# Mutating an antibody Fv against an IraD/Gp25-like protein

The starting design is an antibody Fv whose heavy and light chain loops sit across helices, strands and loops of an IraD/Gp25-like domain-containing protein. All structures and outcomes here are model predictions, and experiments might show different effects on binding.

Target: MNSGMNRTTGKSLTGIDHLRQSILDILSTRIGSRVMRRDYGSRVAELIDAPVNNAFAVALYAAVAEALDKWEPRFKLKKIDFKMVEAGKVSLSFEGIYLPSGKPITMEGLLIK

Starting design: VH: EVQLLQSGAELVRPGALVKLSCKASGFTLTDFSMHWVKQRPEQGLEWFGWIFPEYGDTIYDPKFQGKASITADTSSNTAYLQLSSLTSEDTAVYYCAGNARGTRGMAYWGQGTSVTVSS VL: DVLMTQTPLSLPVSLGDQASISCRSSQSLLLNGGIQKLEWYLQKPGQSPKLLIYKASNRASGVPDRFSGSGSGTDFTLKISRVEAEDLGVYYCFQDLEIPPTFGGGTKLEIK

Predicted structure:
């Protein structure tokens, strides 16, 4: 029997798909926009909508790290990179550890608008 | 208010098995990641396990593989720790500690369960 | 495993003194984005541990402002500006950047 597997879920492999969706939802949700959880979300959308300034990358990395640390316990974020796709849209890439498996993973192409 | 209530003290013989519980109130267990921490008499804190009840997965310190089995029952809002093949080295207080979604660090701690293994 | 080394092991104080506790990790606890994955816990005599500080410098809810955390990378400090009787106990640093997460060995704050 594999250590750490919960028989009711059995979904460690499918959990990465859920993780990606969770991260995308957190980062795309403006803080204050959820009726039942007004502190849920991130400030990422606000940052990419505002005029770009010299500290944009630092602010973006901080906003992402803060939101994921708070709302997604399955993922230990190690590294963030981004690419501006167009005005108001960013593509994020992550390196980190998917804690249920203990293995490092990467995620690329998370589009935030 | 969030509380973690742990089961009562256990006095057991070497080689036995014990199952400890940690019941959450004030939050649904699926909103937690739950840690387990061991403290031997007059010793420091030692993390040994983590469960994500919503997802059902667990992580163990390799030193506790085969010793500890961590589970959760979301219908009863309770996490469990099973310790097997007990020896005197397993005599300790065992804490559950929670990191609920939307909080930081292990903000909620149970009162601890004392397990004594005696010949 | 990430080794967490605390100094001193025992810190005798008089009430009202400033206290300073050091924690050193065997590797950097800094994430991209500026987050330090370092926490401080206090275990008072006969009680469960309580979270004091997260992200190296942020006080948890209900923690008095006489507690402050600082540091980055591998070197971290917890300071108590004016020790009160309720502050006595064992202080632990904790990293949760790497698996397994690990505690320091503890620093006992006690009356001279």
């Amino acid at each position: 029997m594999n250590s750490g597997m919960n028989r009711t879920t059995g979904k460690s492999l499918t959990g990465i798909d859920h993780l990606r969706q969770s991260i995308l939802d957190i980062l795309s949700t403006r803080i204050g926009s959820r009726v039942m959880r007004r502190d849920y979300g991130s400030r990422v959308a606000e940052l990419i909508d505002a005029p770009v300034n010299n500290a944009f990358a630092v602010a973006l990395y901080a906003a992402v790290a803060e939101a994921l640390d708070k709302w997604e316990p399955r993922f230990k974020l190690k590294k963030i990179d981004f690419k501006m796709v167009e005005a108001g849209k960013v593509s994020l890439s992550f390196e980190g550890i998917y804690l249920p498996s203990g293995k490092p993973i990467t995620m690329e192409g998370l589009l935030i608008k | 208010e969030v509380q973690l209530l742990q089961s009562g003290a256990e006095l057991v013989r070497p080689g036995a098995l014990v199952k400890l519980s940690c019941k959450a109130s004030g939050f649904t267990l699926t909103d937690f990641s739950m840690h387990w921490v061991k403290q031997r008499p007059e010793q420091g804190l030692e993390w040994f396990g983590w469960i994500f009840p919503e997802y059902g997965d667990t992580i163990y310190d390799p030193k506790f593989q085969g010793k500890a089995s961590i589970t959760a029952d979301t219908s009863s809002n309770t996490a469990y720790l099973q310790l097997s093949s007990l020896t005197s080295e397993d005599t300790a207080v065992y804490y559950c500690a929670g990191n609920a979604r939307g909080t930081r660090g292990m903000a909620y701690w149970g009162q601890g369960t004392s397990v004594t293994v005696s010949s | 495993d990430v080794l967490m080394t605390q100094t001193p092991l025992s810190l005798p104080v008089s009430l009202g003194d400033q206290a300073s506790i050091s924690c050193r990790s065997s590797q950097s606890l800094l994430l991209n984005g500026g987050i330090q994955k370092l926490e401080w816990y206090l275990q008072k005599p006969g009680q469960s541990p309580k979270l004091l500080i997260y992200k190296a410098s942020n006080r948890a809810s209900g923690v008095p402002d006489r507690f402050s955390g600082s540091g980055s990378g591998t070197d971290f400090t917890l300071k108590i500006s004016r020790v009160e009787a309720e502050d006595l106990g064992v202080y632990y640093c904790f990293q949760d950047l790497e698996i397994p997460p690990t505690f320091g060995g503890g620093t006992k704050l006690e009356i001279k």

Numbering is sequential along each chain, not by an antibody scheme. Binder residues are marked heavy or light, and all others belong to the target.

In CDR-H2, heavy W50, F52, Y55, D57 and I59 cover a patch formed by P73, R74, L99 and P100. CDR-H3 reaches a helix, where heavy R101 hydrogen-bonds to the W71 backbone and heavy R104 forms a salt bridge with E66. Light K37 pairs with D69, and light E98 with K78. This design is the first lead.

## Heavy D57Y + heavy T103L + light K37R

Heavy D57 rests against P100, heavy T103 grazes K70, and light K37 pairs with D69 while lying near K76. The candidate is a far poorer predicted binder and is dropped. It has no reliable placement on the target. All three mutations add bulk, so crowding is plausible, but none can be singled out.

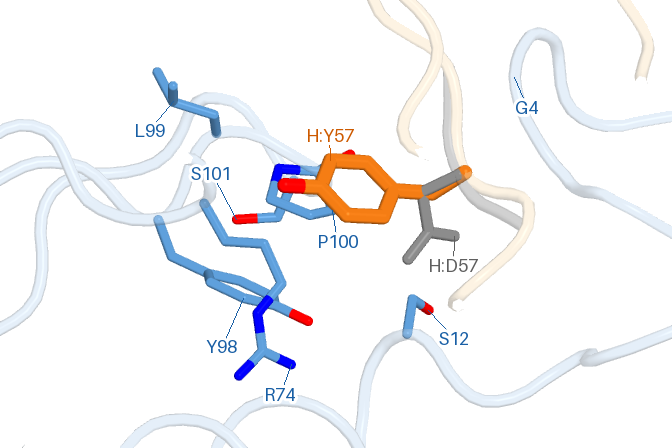
Heavy D57Y laid onto the earlier pose near target R74, Y98, L99 and P100, with the old side chain gray, the new one orange and target residues blue. In every panel, a dashed line is a polar contact in that particular model; the text follows the consensus of the predictions, so the two can differ.

## Light L31R

Light L31, in CDR-L1, makes only faint contact with L77. With arginine here, the modelled interface improves, and this candidate becomes the current lead.

Light R31 forms a salt bridge with D69 and a hydrogen bond to the F75 backbone. Its length and charged tip probably let it reach polar partners that leucine cannot use. The pose also shifts: heavy D57 gains a salt bridge with R74 and heavy W50 meets P73, while heavy F52 leaves P100 and heavy G102 loses its backbone hydrogen bond to K70.

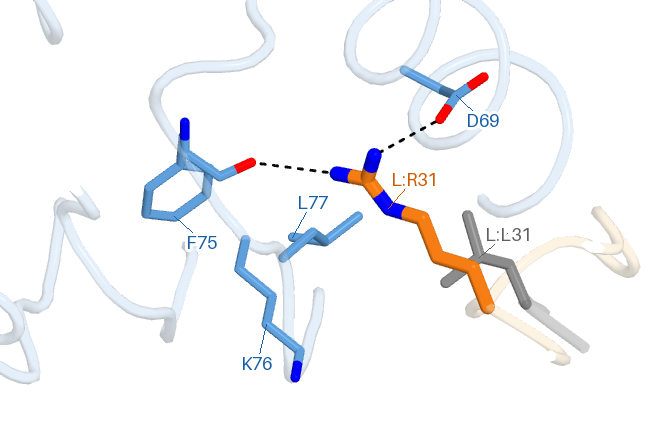
Light L31R near target D69, F75, K76 and L77, with the old binder laid onto the new pose.

## Heavy Y55Q + light G33A

In the current lead, heavy Y55 lies against H18 and R74, and light G33 just brushes A65. The pair comes out ahead in the prediction and is carried forward.

The pose shifts again. Heavy Q55 keeps both neighbours and adds a hydrogen bond to H18, while light A33 sets its methyl group against A62. A flexible amide may suit the histidine, and a small nonpolar group the alanine, but their shares of the gain are unknown.

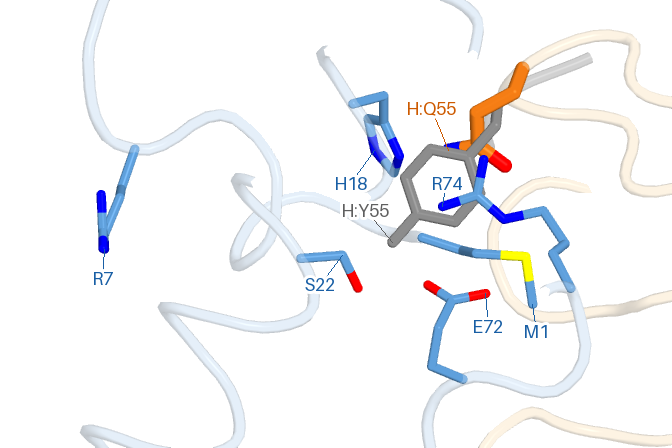
Heavy Y55Q beside target H18, S22, E72 and R74.

## Heavy F52E + heavy E54M + heavy R104D

Heavy F52 covers P73 and R74, and heavy E54 grazes N6. Heavy R104 now pairs with D69 and leans on K70. The modelled interface deteriorates sharply, so the lead stands.

No dependable pose emerges. Glutamate removes an aromatic surface from the proline, and aspartate brings negative charge toward D69. Either could be costly, and the methionine's part is unknown.

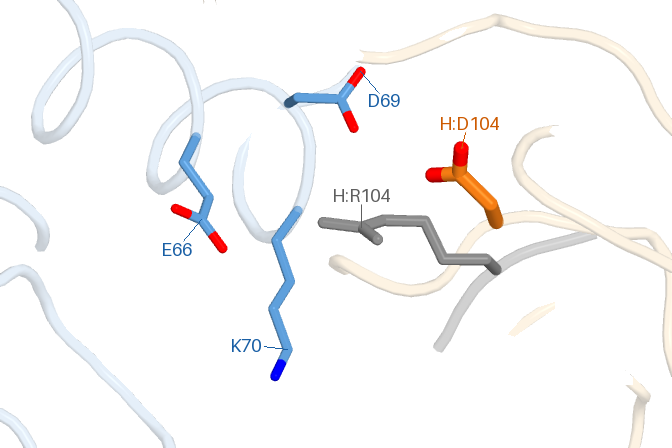
Heavy R104D laid onto the earlier pose near target E66, D69 and K70.

## Heavy T30S + heavy D31M + heavy R101F

Heavy T30 has no lasting target contact, and heavy D31 only skims R37. Heavy R101 lies along W71 and hydrogen-bonds to its backbone. This candidate falls far behind in the prediction and is set aside.

Its position on the target is uncertain. Phenylalanine cannot donate a side-chain hydrogen bond as arginine does, which may matter, although the two CDR-H1 mutations could also contribute.

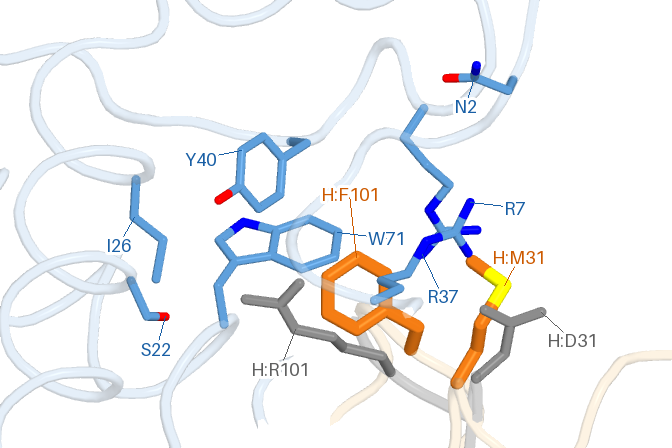
Heavy R101F and heavy D31M near target S22, I26, R37, Y40 and W71.

## Light I35V

Light I35 sits against D69. Shortening it to valine is predicted to be harmless but no real help, and the lead keeps isoleucine.

Light V35 hardly reaches D69, and heavy R104 loses contact with K70. Meanwhile, light A33 meets E66 and light I99 meets L99. These small losses and gains may cancel.

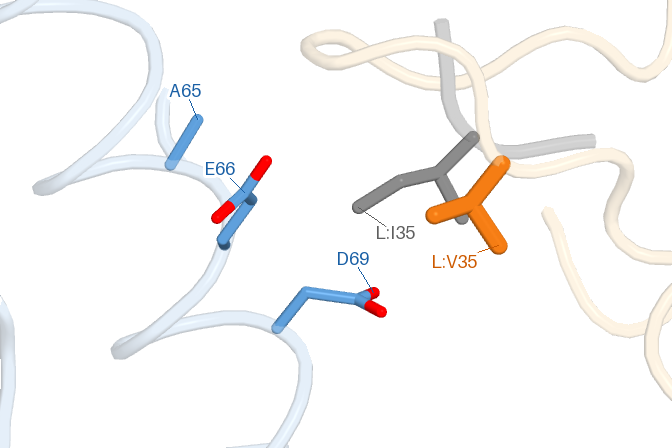
Light I35V beside target A65, E66 and D69.

## Heavy T30D + heavy I59P + light A33I

Heavy T30 makes no consistent contact, heavy I59 spans L99 and P100, and light A33 touches A62. Together the mutations are predicted to be very harmful, and none is kept.

Heavy D30 still finds no steady partner, heavy P59 retains only P100, and light I33 lies against L77, K79 and I80. In the shifted pose, heavy W50 and F52 move onto L99, giving up the heavy W50 contact with P73, and heavy Q55 and D57 lose contacts with H18 and R74. The bulkier isoleucine or the backbone-restricting proline may displace the binder.

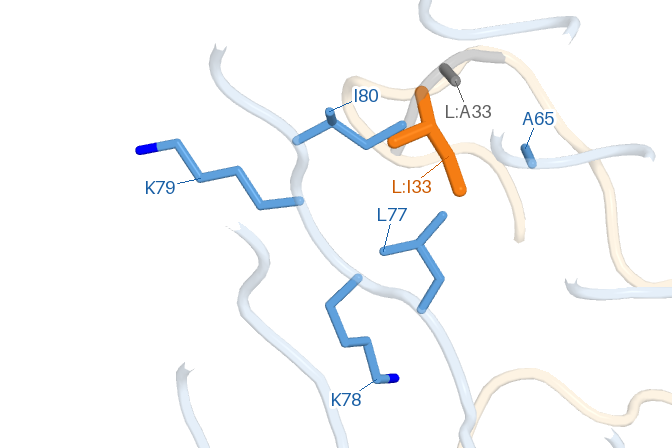
Light A33I near target A65, L77, K78, K79 and I80, with the old binder laid onto the new pose.

## Heavy R101T

This mutation acts alone on the CDR-H3 arginine that lies along W71 and bonds to its backbone. The result is a poorer predicted binder, so arginine stays.

Heavy T101 still touches W71, and its backbone hydrogen-bonds to R37, but the bond to W71 is gone. The shorter side chain appears to replace arginine only in part.

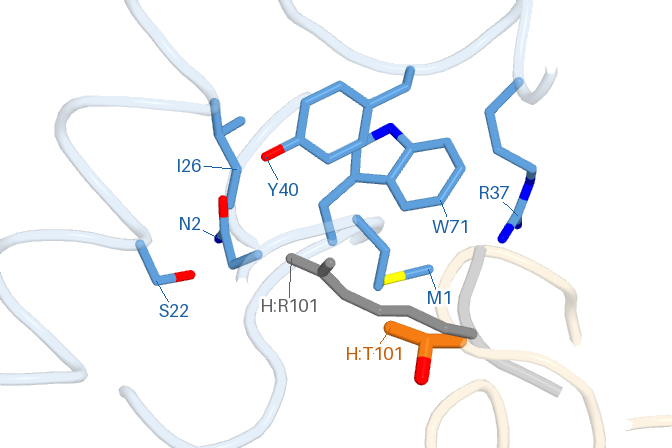
Heavy R101T among target S22, I26, R37, Y40 and W71.

## Heavy T58V + heavy G102K

Both residues touch the target only lightly, heavy T58 at P100 and heavy G102 at K70 and W71. The prediction puts this candidate far behind the current lead, which is retained.

The binder cannot be placed with confidence. Lysine adds bulk and positive charge near K70, and may disturb a loop shape that glycine allows. That is a plausible cause, though the valine is not tested separately.

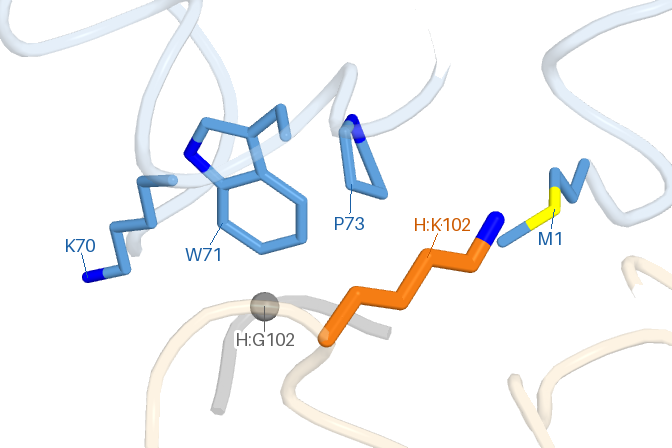
Heavy G102K laid onto the earlier pose near target K70, W71 and P73.

## Heavy R101S

Serine now replaces the arginine that contacts the side chain and backbone of W71. The modelled interface deteriorates greatly, and the mutation is discarded.

Heavy S101 only grazes R37 and W71. Arginine, threonine and serine thus fare in order of size, suggesting that this position needs enough side chain to hold against the tryptophan, ideally with a hydrogen-bond donor at its tip.

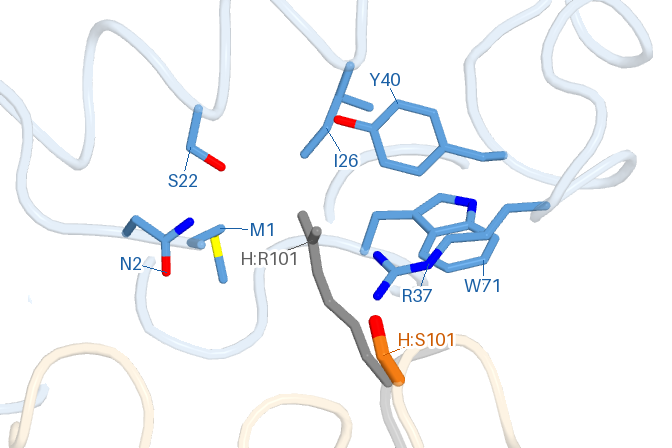
Heavy R101S among target S22, I26, R37, Y40 and W71.

## Heavy R104W + light G34V + light L97F

Heavy R104 pairs with D69 and rests on K70. Light G34 has no regular partner, and light L97 just reaches K76. The combination is a better predicted binder and becomes the current lead.

Heavy W104 hydrogen-bonds to D69 and still lies against K70, without bringing a positive charge near it. Light V34 contacts A62, while light F97 presses against K76 and hydrogen-bonds to it through the backbone. Light N32 also gains contact with L77 and a hydrogen bond to its backbone. Aromatic rings can cover the hydrocarbon stems of lysines, which may help here, but the credit belongs to the set.

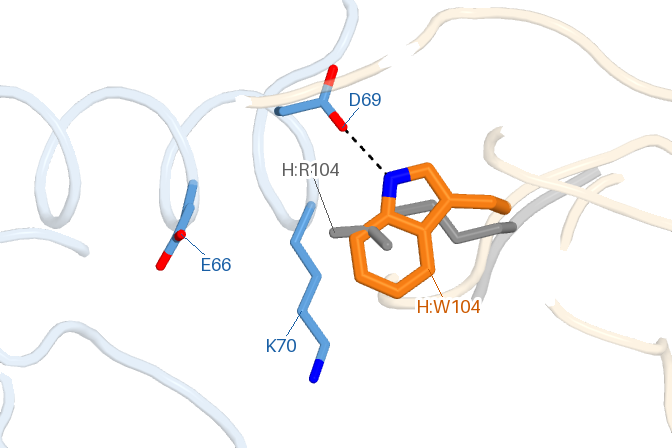
Heavy R104W beside target E66, D69 and K70.

## Light R31S

In this lead, light R31 no longer pairs with D69 and instead lies against the like-charged K76. Replacing it is predicted to be strongly harmful, so it remains.

Light S31 makes only a glancing contact with K78, and the pose shifts. Heavy W50 leaves P73, heavy Q55 loses H18, and heavy W50 and F52 move onto L99. Since arginine outperforms both leucine and serine, its reach may help set the whole binder's position, outweighing any repulsion.

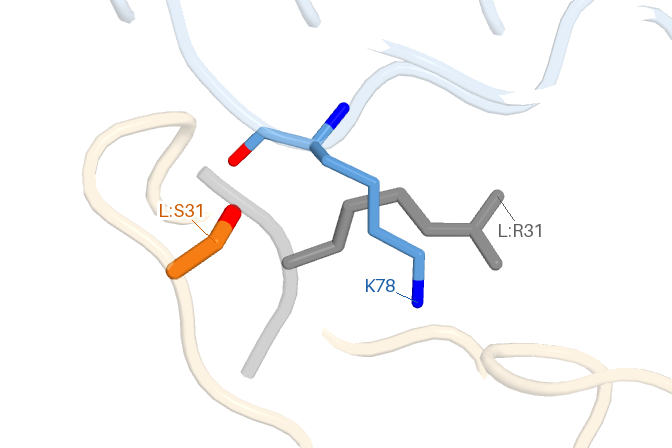
Light R31S near target K78, with the old binder laid onto the new pose.

## Light N32L + light I35L + light F97V

Light N32 touches A65 and L77 and hydrogen-bonds to the L77 backbone. Light I35 contacts A65 and D69, and light F97 holds K76. This candidate comes out far behind in the prediction and is not adopted.

Light L32 keeps its neighbours and adds K78 but cannot make the side-chain hydrogen bond. Light L35 adds E66, and light V97 scarcely reaches K76. Light R31 regains its D69 salt bridge and bonds to the L77 backbone, while heavy G102 bonds to K70 again. The lost amide and ring may outweigh these gains, though the contacts alone do not explain so large a drop.

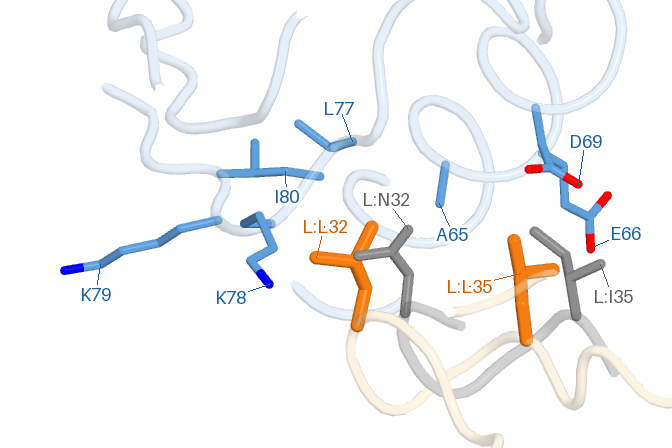
Light N32L and light I35L near target A65, E66, D69, L77 and K78.

## Light E98M

Light E98, in CDR-L3, now forms a salt bridge with K76. Methionine makes a much poorer predicted binder, and the lead is unchanged.

Light M98 makes little contact with K76, and heavy Q55 loses its hydrogen bond to H18. The negative charge probably matters, perhaps partly because it offsets light R31 near the same lysine.

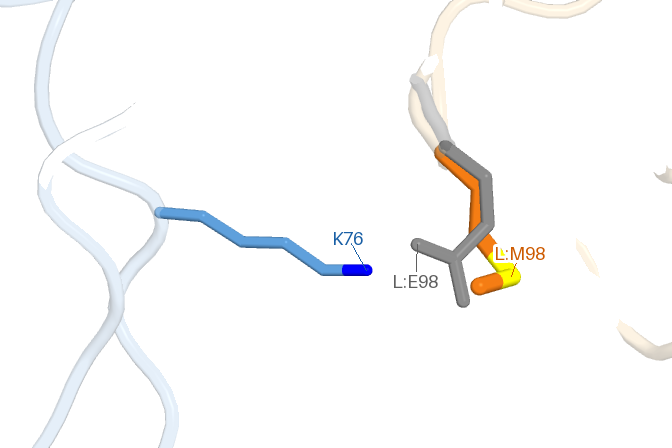
Light E98M beside target K76.

## The final design

The best design carries heavy Y55Q + heavy R104W + light L31R + light G33A + light G34V + light L97F. It is a far better predicted binder than the start, with a confidently modelled interface.

Final design: VH: EVQLLQSGAELVRPGALVKLSCKASGFTLTDFSMHWVKQRPEQGLEWFGWIFPEQGDTIYDPKFQGKASITADTSSNTAYLQLSSLTSEDTAVYYCAGNARGTWGMAYWGQGTSVTVSS VL: DVLMTQTPLSLPVSLGDQASISCRSSQSLLRNAVIQKLEWYLQKPGQSPKLLIYKASNRASGVPDRFSGSGSGTDFTLKISRVEAEDLGVYYCFQDFEIPPTFGGGTKLEIK

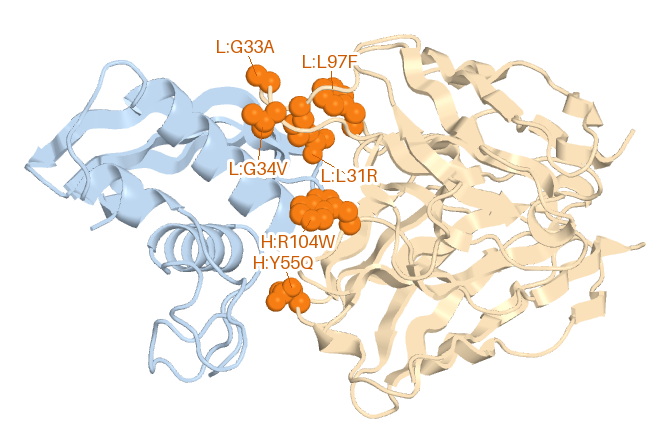
The whole final complex, with the target pale blue, the binder pale orange and side chains that differ from the start as orange spheres.

## What this target wants from a binder

The clearest preferences in the predictions come from single mutations: a long arginine at light 31, an acid at light 98 facing K76, and arginine at heavy 101 against W71. Light 35 accepts isoleucine or valine.

Other preferences rest on grouped mutations and modelled contacts. In CDR-H2, the predictions favor aromatic heavy W50 and F52 over P73, nonpolar heavy I59 on L99 and P100, acidic heavy D57 at R74, and the amide of heavy Q55 at H18. Along the helix, they favor heavy W104 at D69 and K70, positive light K37 at D69, and modest nonpolar residues at light 33 and 34 near A62. On the strand, light N32 bonds to the L77 backbone and aromatic light F97 covers K76.

The predictions argue against serine at light 31, short side chains at heavy 101, and methionine in place of the acid at light 98. More tentatively, they discourage acids at heavy 52 and 104, lysine at heavy 102, and bulky mutations that accompany a shift of CDR-H2 away from P73 and H18.